The surface that the binder covered on its target, the UPF0102 protein HMPREF1141_3083 from Eubacteriales, consisted of an exposed strand edge, a neighboring helix and several loops. The 66-residue minibinder laid its second strand along that edge and brought two helices against the surrounding side chains. All structures and binding changes described here were computed from predicted interfaces, and none was measured.

Target sequence: MDNHSGKTGETYVADLLEQRGCRILCRNYHSRFGEIDIIAQDGGYLVFVEVKTRGKRCFGVPQEAVTASKRRKLILTASQYLSEHDSGLQPRFDVAVVRTDEAEQVVLTEYFENAFDAEGCFA

Starting binder: SMSPEERARKLRKELLRWLRERGIEVEGARIENGRVIIMPQGPSPEERAEFERFVDEVLRRLEAEQ

This is the structural model for those sequences.
């Protein structure tokens, strides 16, 4: 379930973002602190997207927010990207929660814009 | 057997009904390529768990109708 479902969900979200007018800048960006699934431009925003995939075999926690530990890793990784790419765009962190059916096909996506604040870590 | 488009329409209808019954506002509920997309607003953390169980229930029912 793991990598296959994750790849399907990430690709679907990337396609969704493009259909909404975003430009995908990078996928699976890696740092020594962690990785970011999708980095995109949405107008004046530089958007760092975490994709969470849930399927029939997933016994998810009912409220599945990005944990404080994961949030810290995302911020550190985003900081590395920003140091490498001086875009002038406003950083934003989004979360997409993707559900699949038994055939691993995406059936529902919940998209949370500005899911958490980096609390001025980039100022 | 039910097409992805028909499944998406039924799923969207059920989700919107559930949310409206609870006074929860929903932005961007739409269907694309046989898949439902919502941009949720308002479900409390407590309601989040109930929503997820409801989605599971609807998906199980739609599968059984195939």
């Amino acid at each position: 379930m793991d990598n296959h479902s994750g790849k399907t969900g990430e690709t679907y979200v990337a396609d969704l973002l493009e259909q909404r007018g975003c430009r995908i800048l990078c996928r699976n960006y890696h740092s020594r602190f962690g990785e970011i699934d999708i980095i995109a431009q949405d107008g004046g925003y530089l958007v760092f997207v975490e994709v969470k995939t849930r399927g029939k075999r997933c016994f998810g926690v009912p409220q599945e927010a990005v944990t404080a530990s994961k949030r810290r890793k995302l911020i550190l990784t985003a900081s590395q990207y920003l140091s490498e790419h001086d875009s002038g765009l406003q950083p934003r962190f989004d979360v997409a929660v993707v559900r699949t059916d038994e055939a691993e096909q995406v059936v529902l996506t919940e998209y949370f814009e500005n899911a958490f604040d980096a609390e001025g870590c980039f100022a | 057997s039910m097409s992805p488009e028909e499944r998406a329409r039924k799923l969207r209808k059920e989700l919107l009904r559930w949310l409206r019954e609870r006074g929860i506002e929903v932005e961007g509920a739409r269907i694309e390529n046989g898949r439902v997309i919502i941009m949720p607003q308002g479900p409390s953390p407590e309601e989040r768990a109930e929503f997820e169980r409801f989605v599971d229930e609807v998906l199980r029912r739609l599968e059984a109708e195939q």

Each step altered the parent, meaning the best design up to that point.

Step 1 combined I37F/I38Y/E52M/L59Y. On the binder's second strand, Ile37 rested against target Leu16, and Ile38 paired its backbone with target Thr109 and Tyr111. On its second helix, Glu52 formed a salt bridge with target Arg54, and Leu59 met target Val107. The predicted effect on binding was strongly unfavorable. No reliable pose emerged; three new aromatic rings may have crowded the interface, but no single change could be blamed.

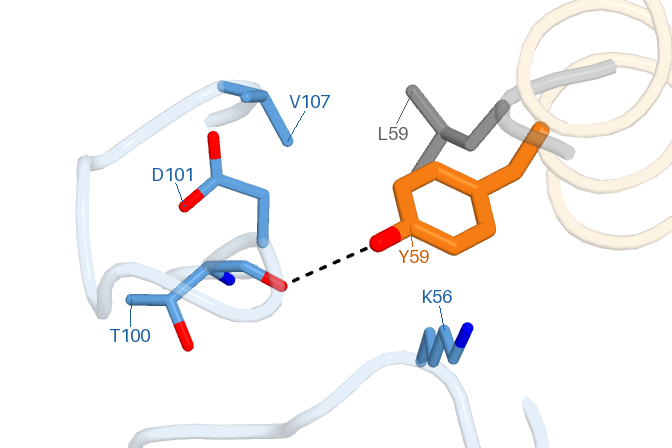
L59Y is shown with target Lys56, Asp101 and Val107, with the old side chain gray, the new one orange and target residues blue. These views use one predicted model apiece and draw its polar contacts as dashes; a bond that most other predictions lack is treated as absent in the text.

Step 2 made V36W. Binder Val36 shared backbone hydrogen bonds with target Val107 and Thr109 and leaned on Leu108. The variant was predicted to engage the target far less strongly than the parent did. Its position was uncertain, perhaps because tryptophan was too bulky to let the strands pair.

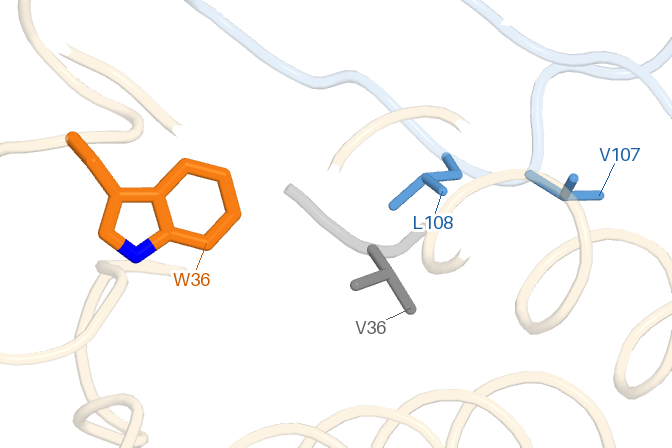
V36W is overlaid on the parent's pose beside target Val107 and Leu108.

Step 3 introduced R48N in the second helix, where binder Arg48 formed a salt bridge with target Glu110 and lay against Phe112. The change was computed to lower affinity sharply, leaving no dependable pose. Short, neutral asparagine probably could replace neither the charge nor the reach of arginine.

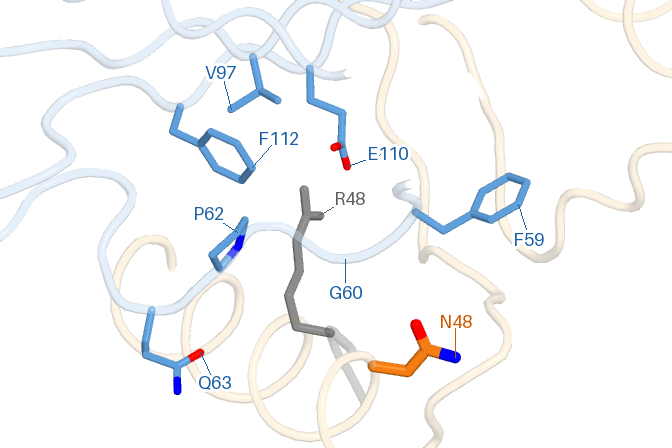
R48N is shown with target Pro62, Glu110 and Phe112.

Step 4 tested L15M in the first helix, where binder Leu15 contacted target Leu108. The variant was dropped, with much worse predicted binding. It could not be placed with confidence, which suggested that branched leucine fitted here better than flexible methionine.

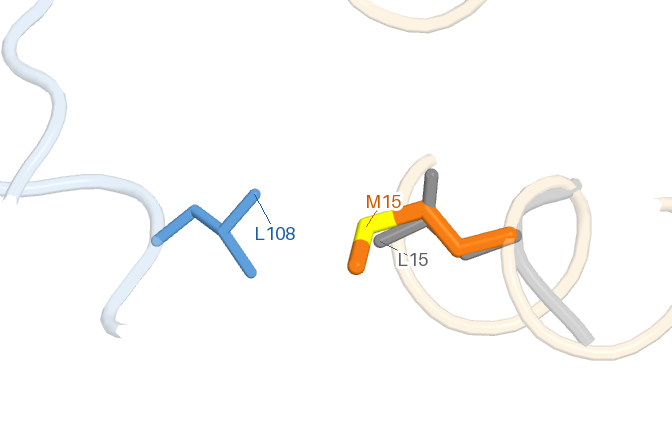
L15M is overlaid on the parent's pose beside target Leu108.

Step 5 made V55R in the second helix, where binder Val55 sat against target Arg99 and Leu108. The predicted effect was strongly favorable, and the variant became the parent. Arg55 kept both contacts and added a salt bridge to target Glu110, which apparently outweighed the nearby positive charge of Arg99. Elsewhere, binder Arg30 gained a hydrogen bond to target Gln19 and binder Pro43 met target Phe112, while binder Arg35 lost its hydrogen bond to the backbone of target Val106.

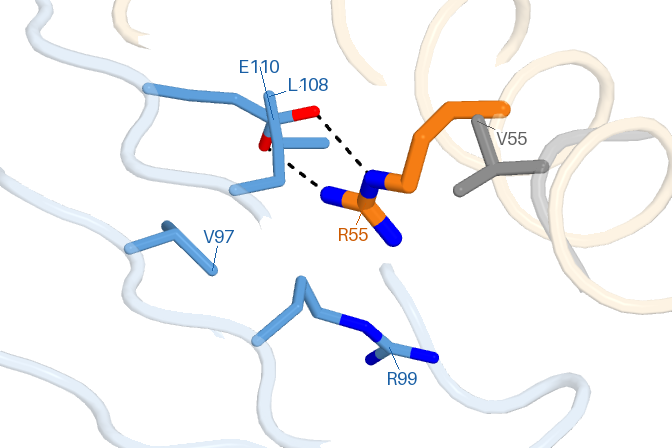
V55R is shown with target Arg99, Leu108 and Glu110.

Step 6 introduced M39D in the second strand, where binder Met39 nestled against target Leu16, Arg20 and Tyr111. In the model, the variant engaged the target far less strongly than the parent did. No trustworthy pose remained, plausibly because a short, charged side chain suited this largely nonpolar patch poorly.

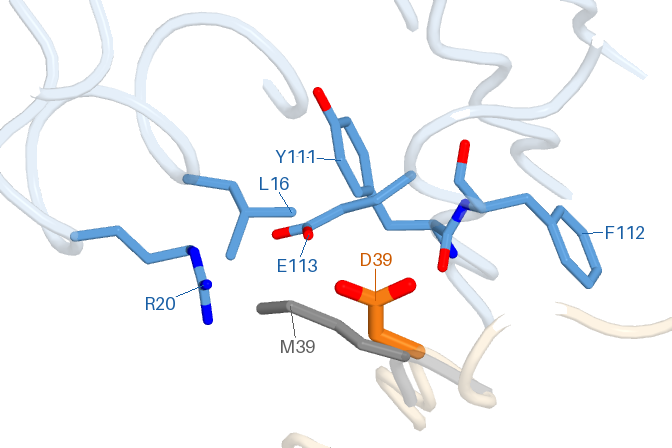
M39D is overlaid on the parent's pose beside target Leu16, Arg20 and Tyr111.

Step 7 combined L11N/N33Q/I37L/R53F. Binder Leu11 grazed target Val107 and Leu108, binder Asn33 had no steady partner, binder Ile37 contacted target Leu16, and binder Arg53 brushed target Pro62. The set was computed to lower affinity greatly. Without a reliable pose, the loss could not be traced to any one change.

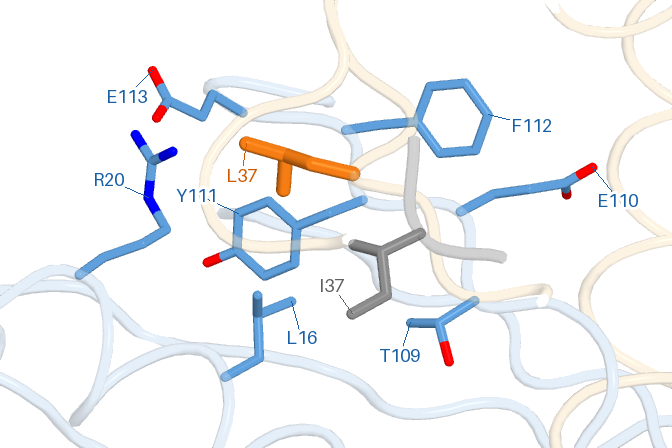
I37L is overlaid on the parent's pose beside target Leu16, Thr109 and Tyr111.

Step 8 tested R55H, replacing the binder arginine that touched target Arg99 and Leu108 and paired with Glu110. The variant was discarded, its predicted binding far worse and its placement uncertain. Histidine, shorter and mostly uncharged, probably could not sustain the salt bridge.

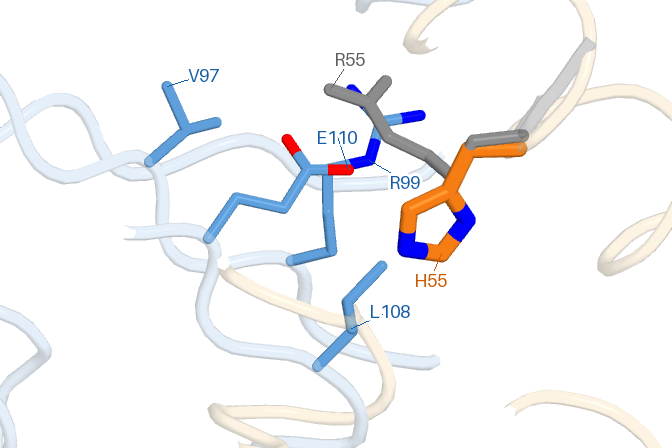
R55H is overlaid on the parent's pose beside target Arg99, Leu108 and Glu110.

Step 9 made E32H in the first strand, where binder Glu32 only skimmed target Gln19. The predicted effect was strongly unfavorable. His32 lightly touched target Tyr12 and Gln19, while binder Arg30 lost its hydrogen bond to Gln19 and binder Ile38 lost its packing against target Glu110. These small shifts did not readily explain so large a decline.

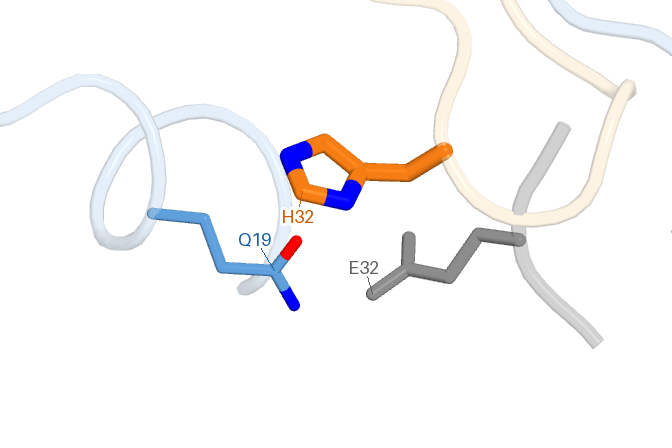
E32H is shown with target Gln19.

Step 10 introduced R55L, exchanging the binder's salt-bridge partner for target Glu110 for a nonpolar residue. The variant was predicted to engage the target far less strongly than the parent did, and had no dependable pose. Valine, histidine and leucine had all fared worse than arginine, suggesting a need for length together with positive charge.

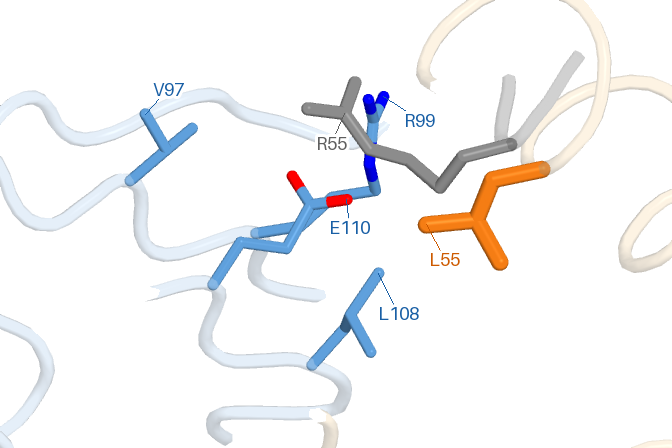
R55L is shown with target Arg99, Leu108 and Glu110.

Step 11 combined N33Y/F51Q/E52Q/L59A. Binder Asn33 lay in a loop without a steady contact, binder Phe51 covered target Glu110 and Phe112, binder Glu52 sat near the like-charged Glu110, and binder Leu59 met target Arg99. Computed affinity fell steeply, and the pose became uncertain. Loss of nonpolar bulk from the second helix was one possible cause.

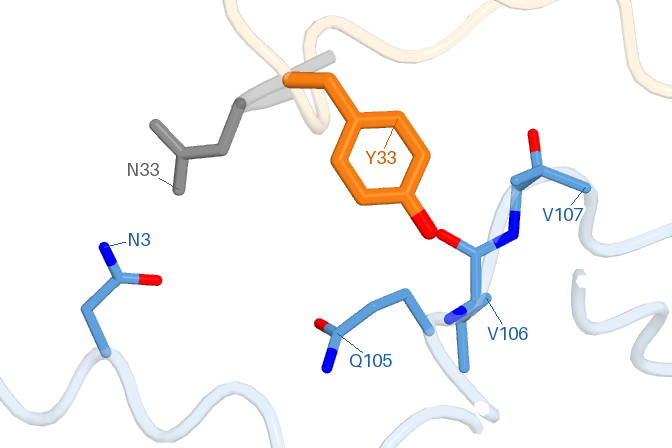
N33Y is overlaid on the parent's pose beside target Asn3, Gln105 and Val106.

Step 12 tested D56Q in the second helix, where binder Asp56 formed a salt bridge with target Arg99. The variant was dropped, as it was expected to bind much worse. It found no reliable placement, possibly because neutral glutamine could not offset the adjacent charges of target Arg99 and binder Arg55.

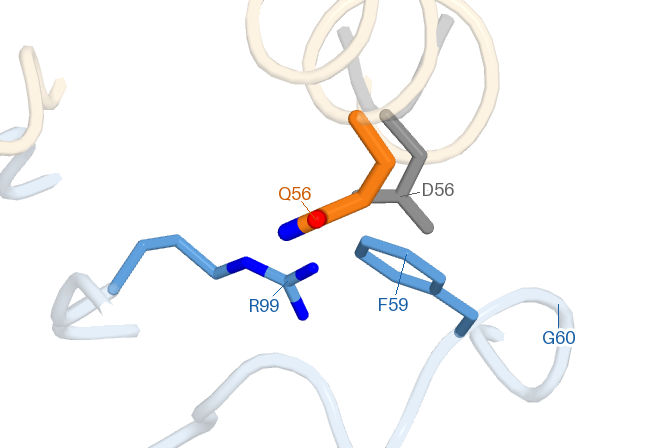
D56Q is overlaid on the parent's pose beside target Phe59, Gly60 and Arg99.

Step 13 combined V36I/M39I/A49F/F51W. Binder Val36 paired with the target strand, and binder Met39 lay against target Leu16, Arg20 and Tyr111. Binder Ala49 grazed target Pro62, and binder Phe51 covered target Glu110 and Phe112. The predicted effect was strongly unfavorable, with no convincing pose. Added bulk or altered branching may have spoiled the fit, although the changes were not separated.

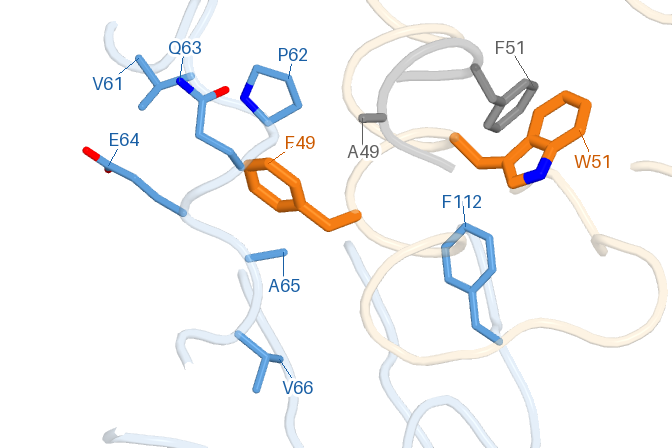
F51W and A49F are overlaid on the parent's pose beside target Pro62, Ala65 and Phe112.

Step 14 made D56L at the binder aspartate that paired with target Arg99. The modelled variant engaged the target far less strongly than the parent did and could not be placed reliably. Since polar and nonpolar replacements had both fared badly, the negative charge was probably what mattered.

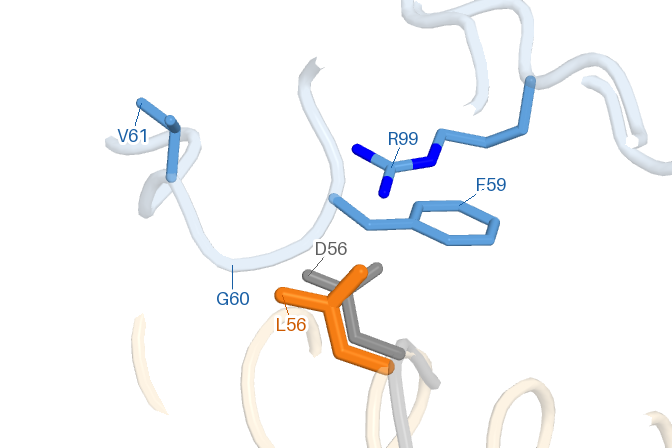
D56L is shown with target Phe59, Gly60 and Arg99.

Step 15 introduced N33L at the binder's loop asparagine, which had no lasting target contact. The change was computed to lower affinity sharply and left the pose in doubt. Interface contacts offered no explanation, though asparagine can adopt turn conformations that leucine disfavors.

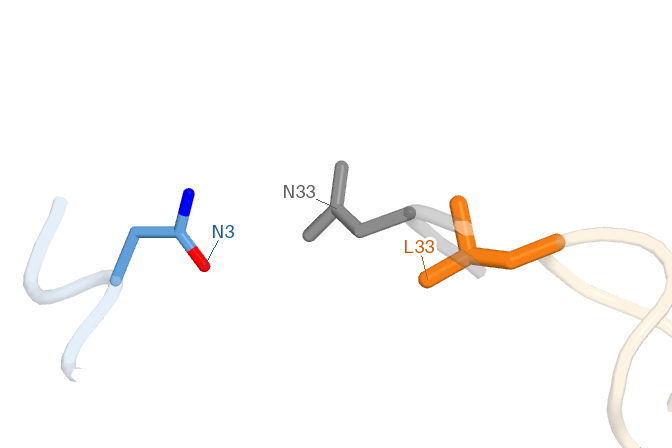
N33L is overlaid on the parent's pose beside target Asn3.

Step 16 tested E63D near the end of the second helix, where binder Glu63 lay along target Lys56 in a salt bridge. The variant was set aside, with far worse predicted binding and no dependable pose. Aspartate kept the charge, so its shorter reach or weaker preference for helices may have been responsible.

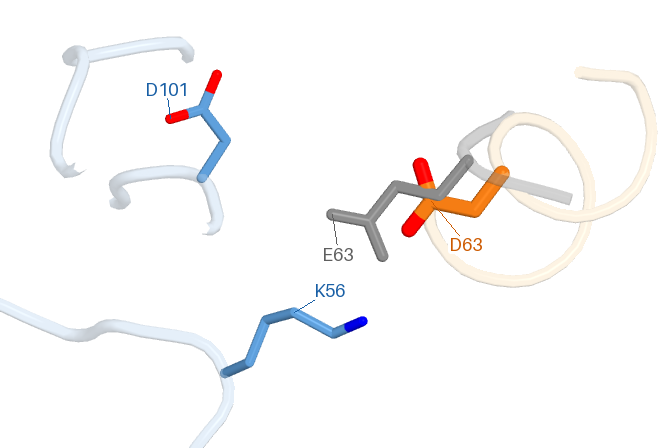
E63D is overlaid on the parent's pose beside target Lys56 and Asp101.

Step 17 made E52L, replacing the binder glutamate that sat close to target Glu110. The predicted effect on binding was about nil, and the parent was retained. Leu52 settled against target Gln63 and Phe112, but trading a like-charge neighbor for this packing apparently brought little net benefit.

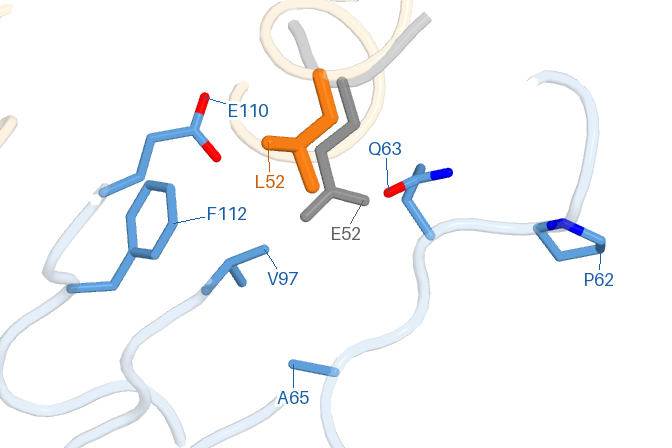
E52L is shown with target Gln63, Glu110 and Phe112.

Step 18 introduced E27K in the first strand, where binder Glu27 made only glancing contact with target Arg20. The variant was predicted to engage the target more strongly than the parent did, and replaced it. Lys27 formed a salt bridge with target Glu113, the likely source of the gain. Binder Met39 also reached Glu113, while binder Arg30 lost its hydrogen bond to target Gln19.

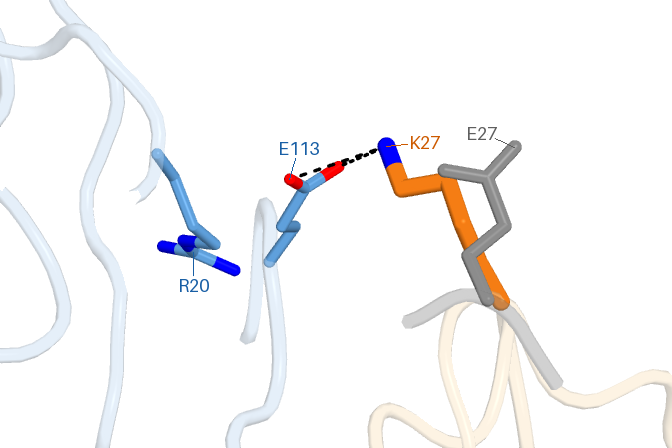
E27K is shown with target Arg20 and Glu113.

Step 19 combined R35A/P40M/Q41R/F51Y. On the binder's second strand, Arg35 lay against target Tyr12 and Val106, Pro40 met target Phe112, and Gln41 brushed target Glu113; on its second helix, Phe51 contacted target Glu110. The set was computed to enhance affinity and was carried forward.

Binder Ala35 fitted against target Val106 and Val107, binder Tyr51 hydrogen-bonded to target Glu110, and binder Arg41 still only grazed Glu113. Binder Met40 kept the Phe112 contact and formed backbone hydrogen bonds with target Tyr111 and Glu113, and binder Gly42 also paired with Glu113. Proline lacks a backbone amide hydrogen, so its replacement may have extended the strand pairing, but no change was tested alone.

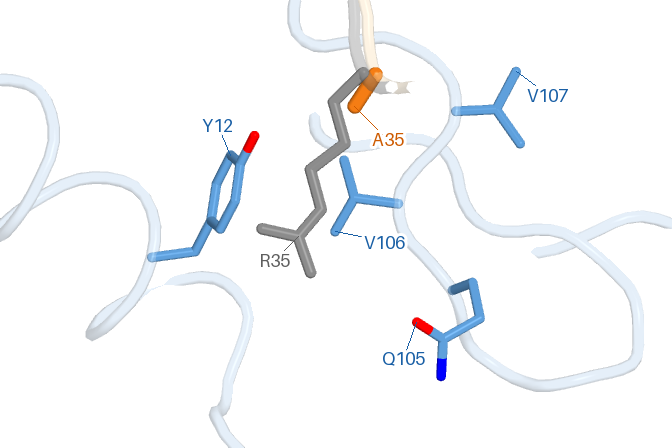
R35A is shown with target Tyr12, Val106 and Val107.

The best design overall carried E27K/R35A/P40M/Q41R/F51Y/V55R. It had a confidently modelled interface and was predicted to bind far better than the starting binder.

Final binder: SMSPEERARKLRKELLRWLRERGIEVKGARIENGAVIIMMRGPSPEERAEYERFRDEVLRRLEAEQ

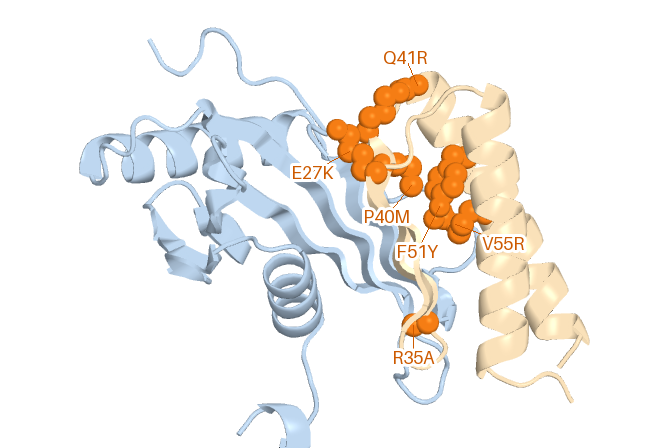
The final complex is shown with the target pale blue, the binder pale orange and the side chains that differ from the start as orange spheres.

Taken together, the predictions favored a binder whose backbone paired with the target strand from Val107 to Glu113, through binder positions 36, 38, 40 and 42. Nonpolar side chains of moderate size flanked this pairing: binder Leu15 and Val36 against target Leu108, binder Ile37 against target Leu16, and binder Met39 and Met40 against target Tyr111 and Phe112, respectively.

Around that core, the predictions favored well-placed charges. Binder Arg55, which bridged target Glu64 and Glu110 in the final model, had the clearest support, along with binder Lys27 facing target Glu113 and binder Glu63 facing target Lys56. Binder Arg48 and Asp56 also appeared worth keeping, although their partners shifted: Arg48 ended against target Ala65 and Phe112, and Asp56 against target Phe59 and the Gly60 backbone.

In the binder, the predictions disfavored tryptophan at position 36, aspartate at 39, shorter side chains at 48, 55 or 63, and neutral ones at 56. They also disfavored methionine at 15, histidine at 32 and leucine at 33, so neither a conservative change nor a lightly contacting position could be assumed safe.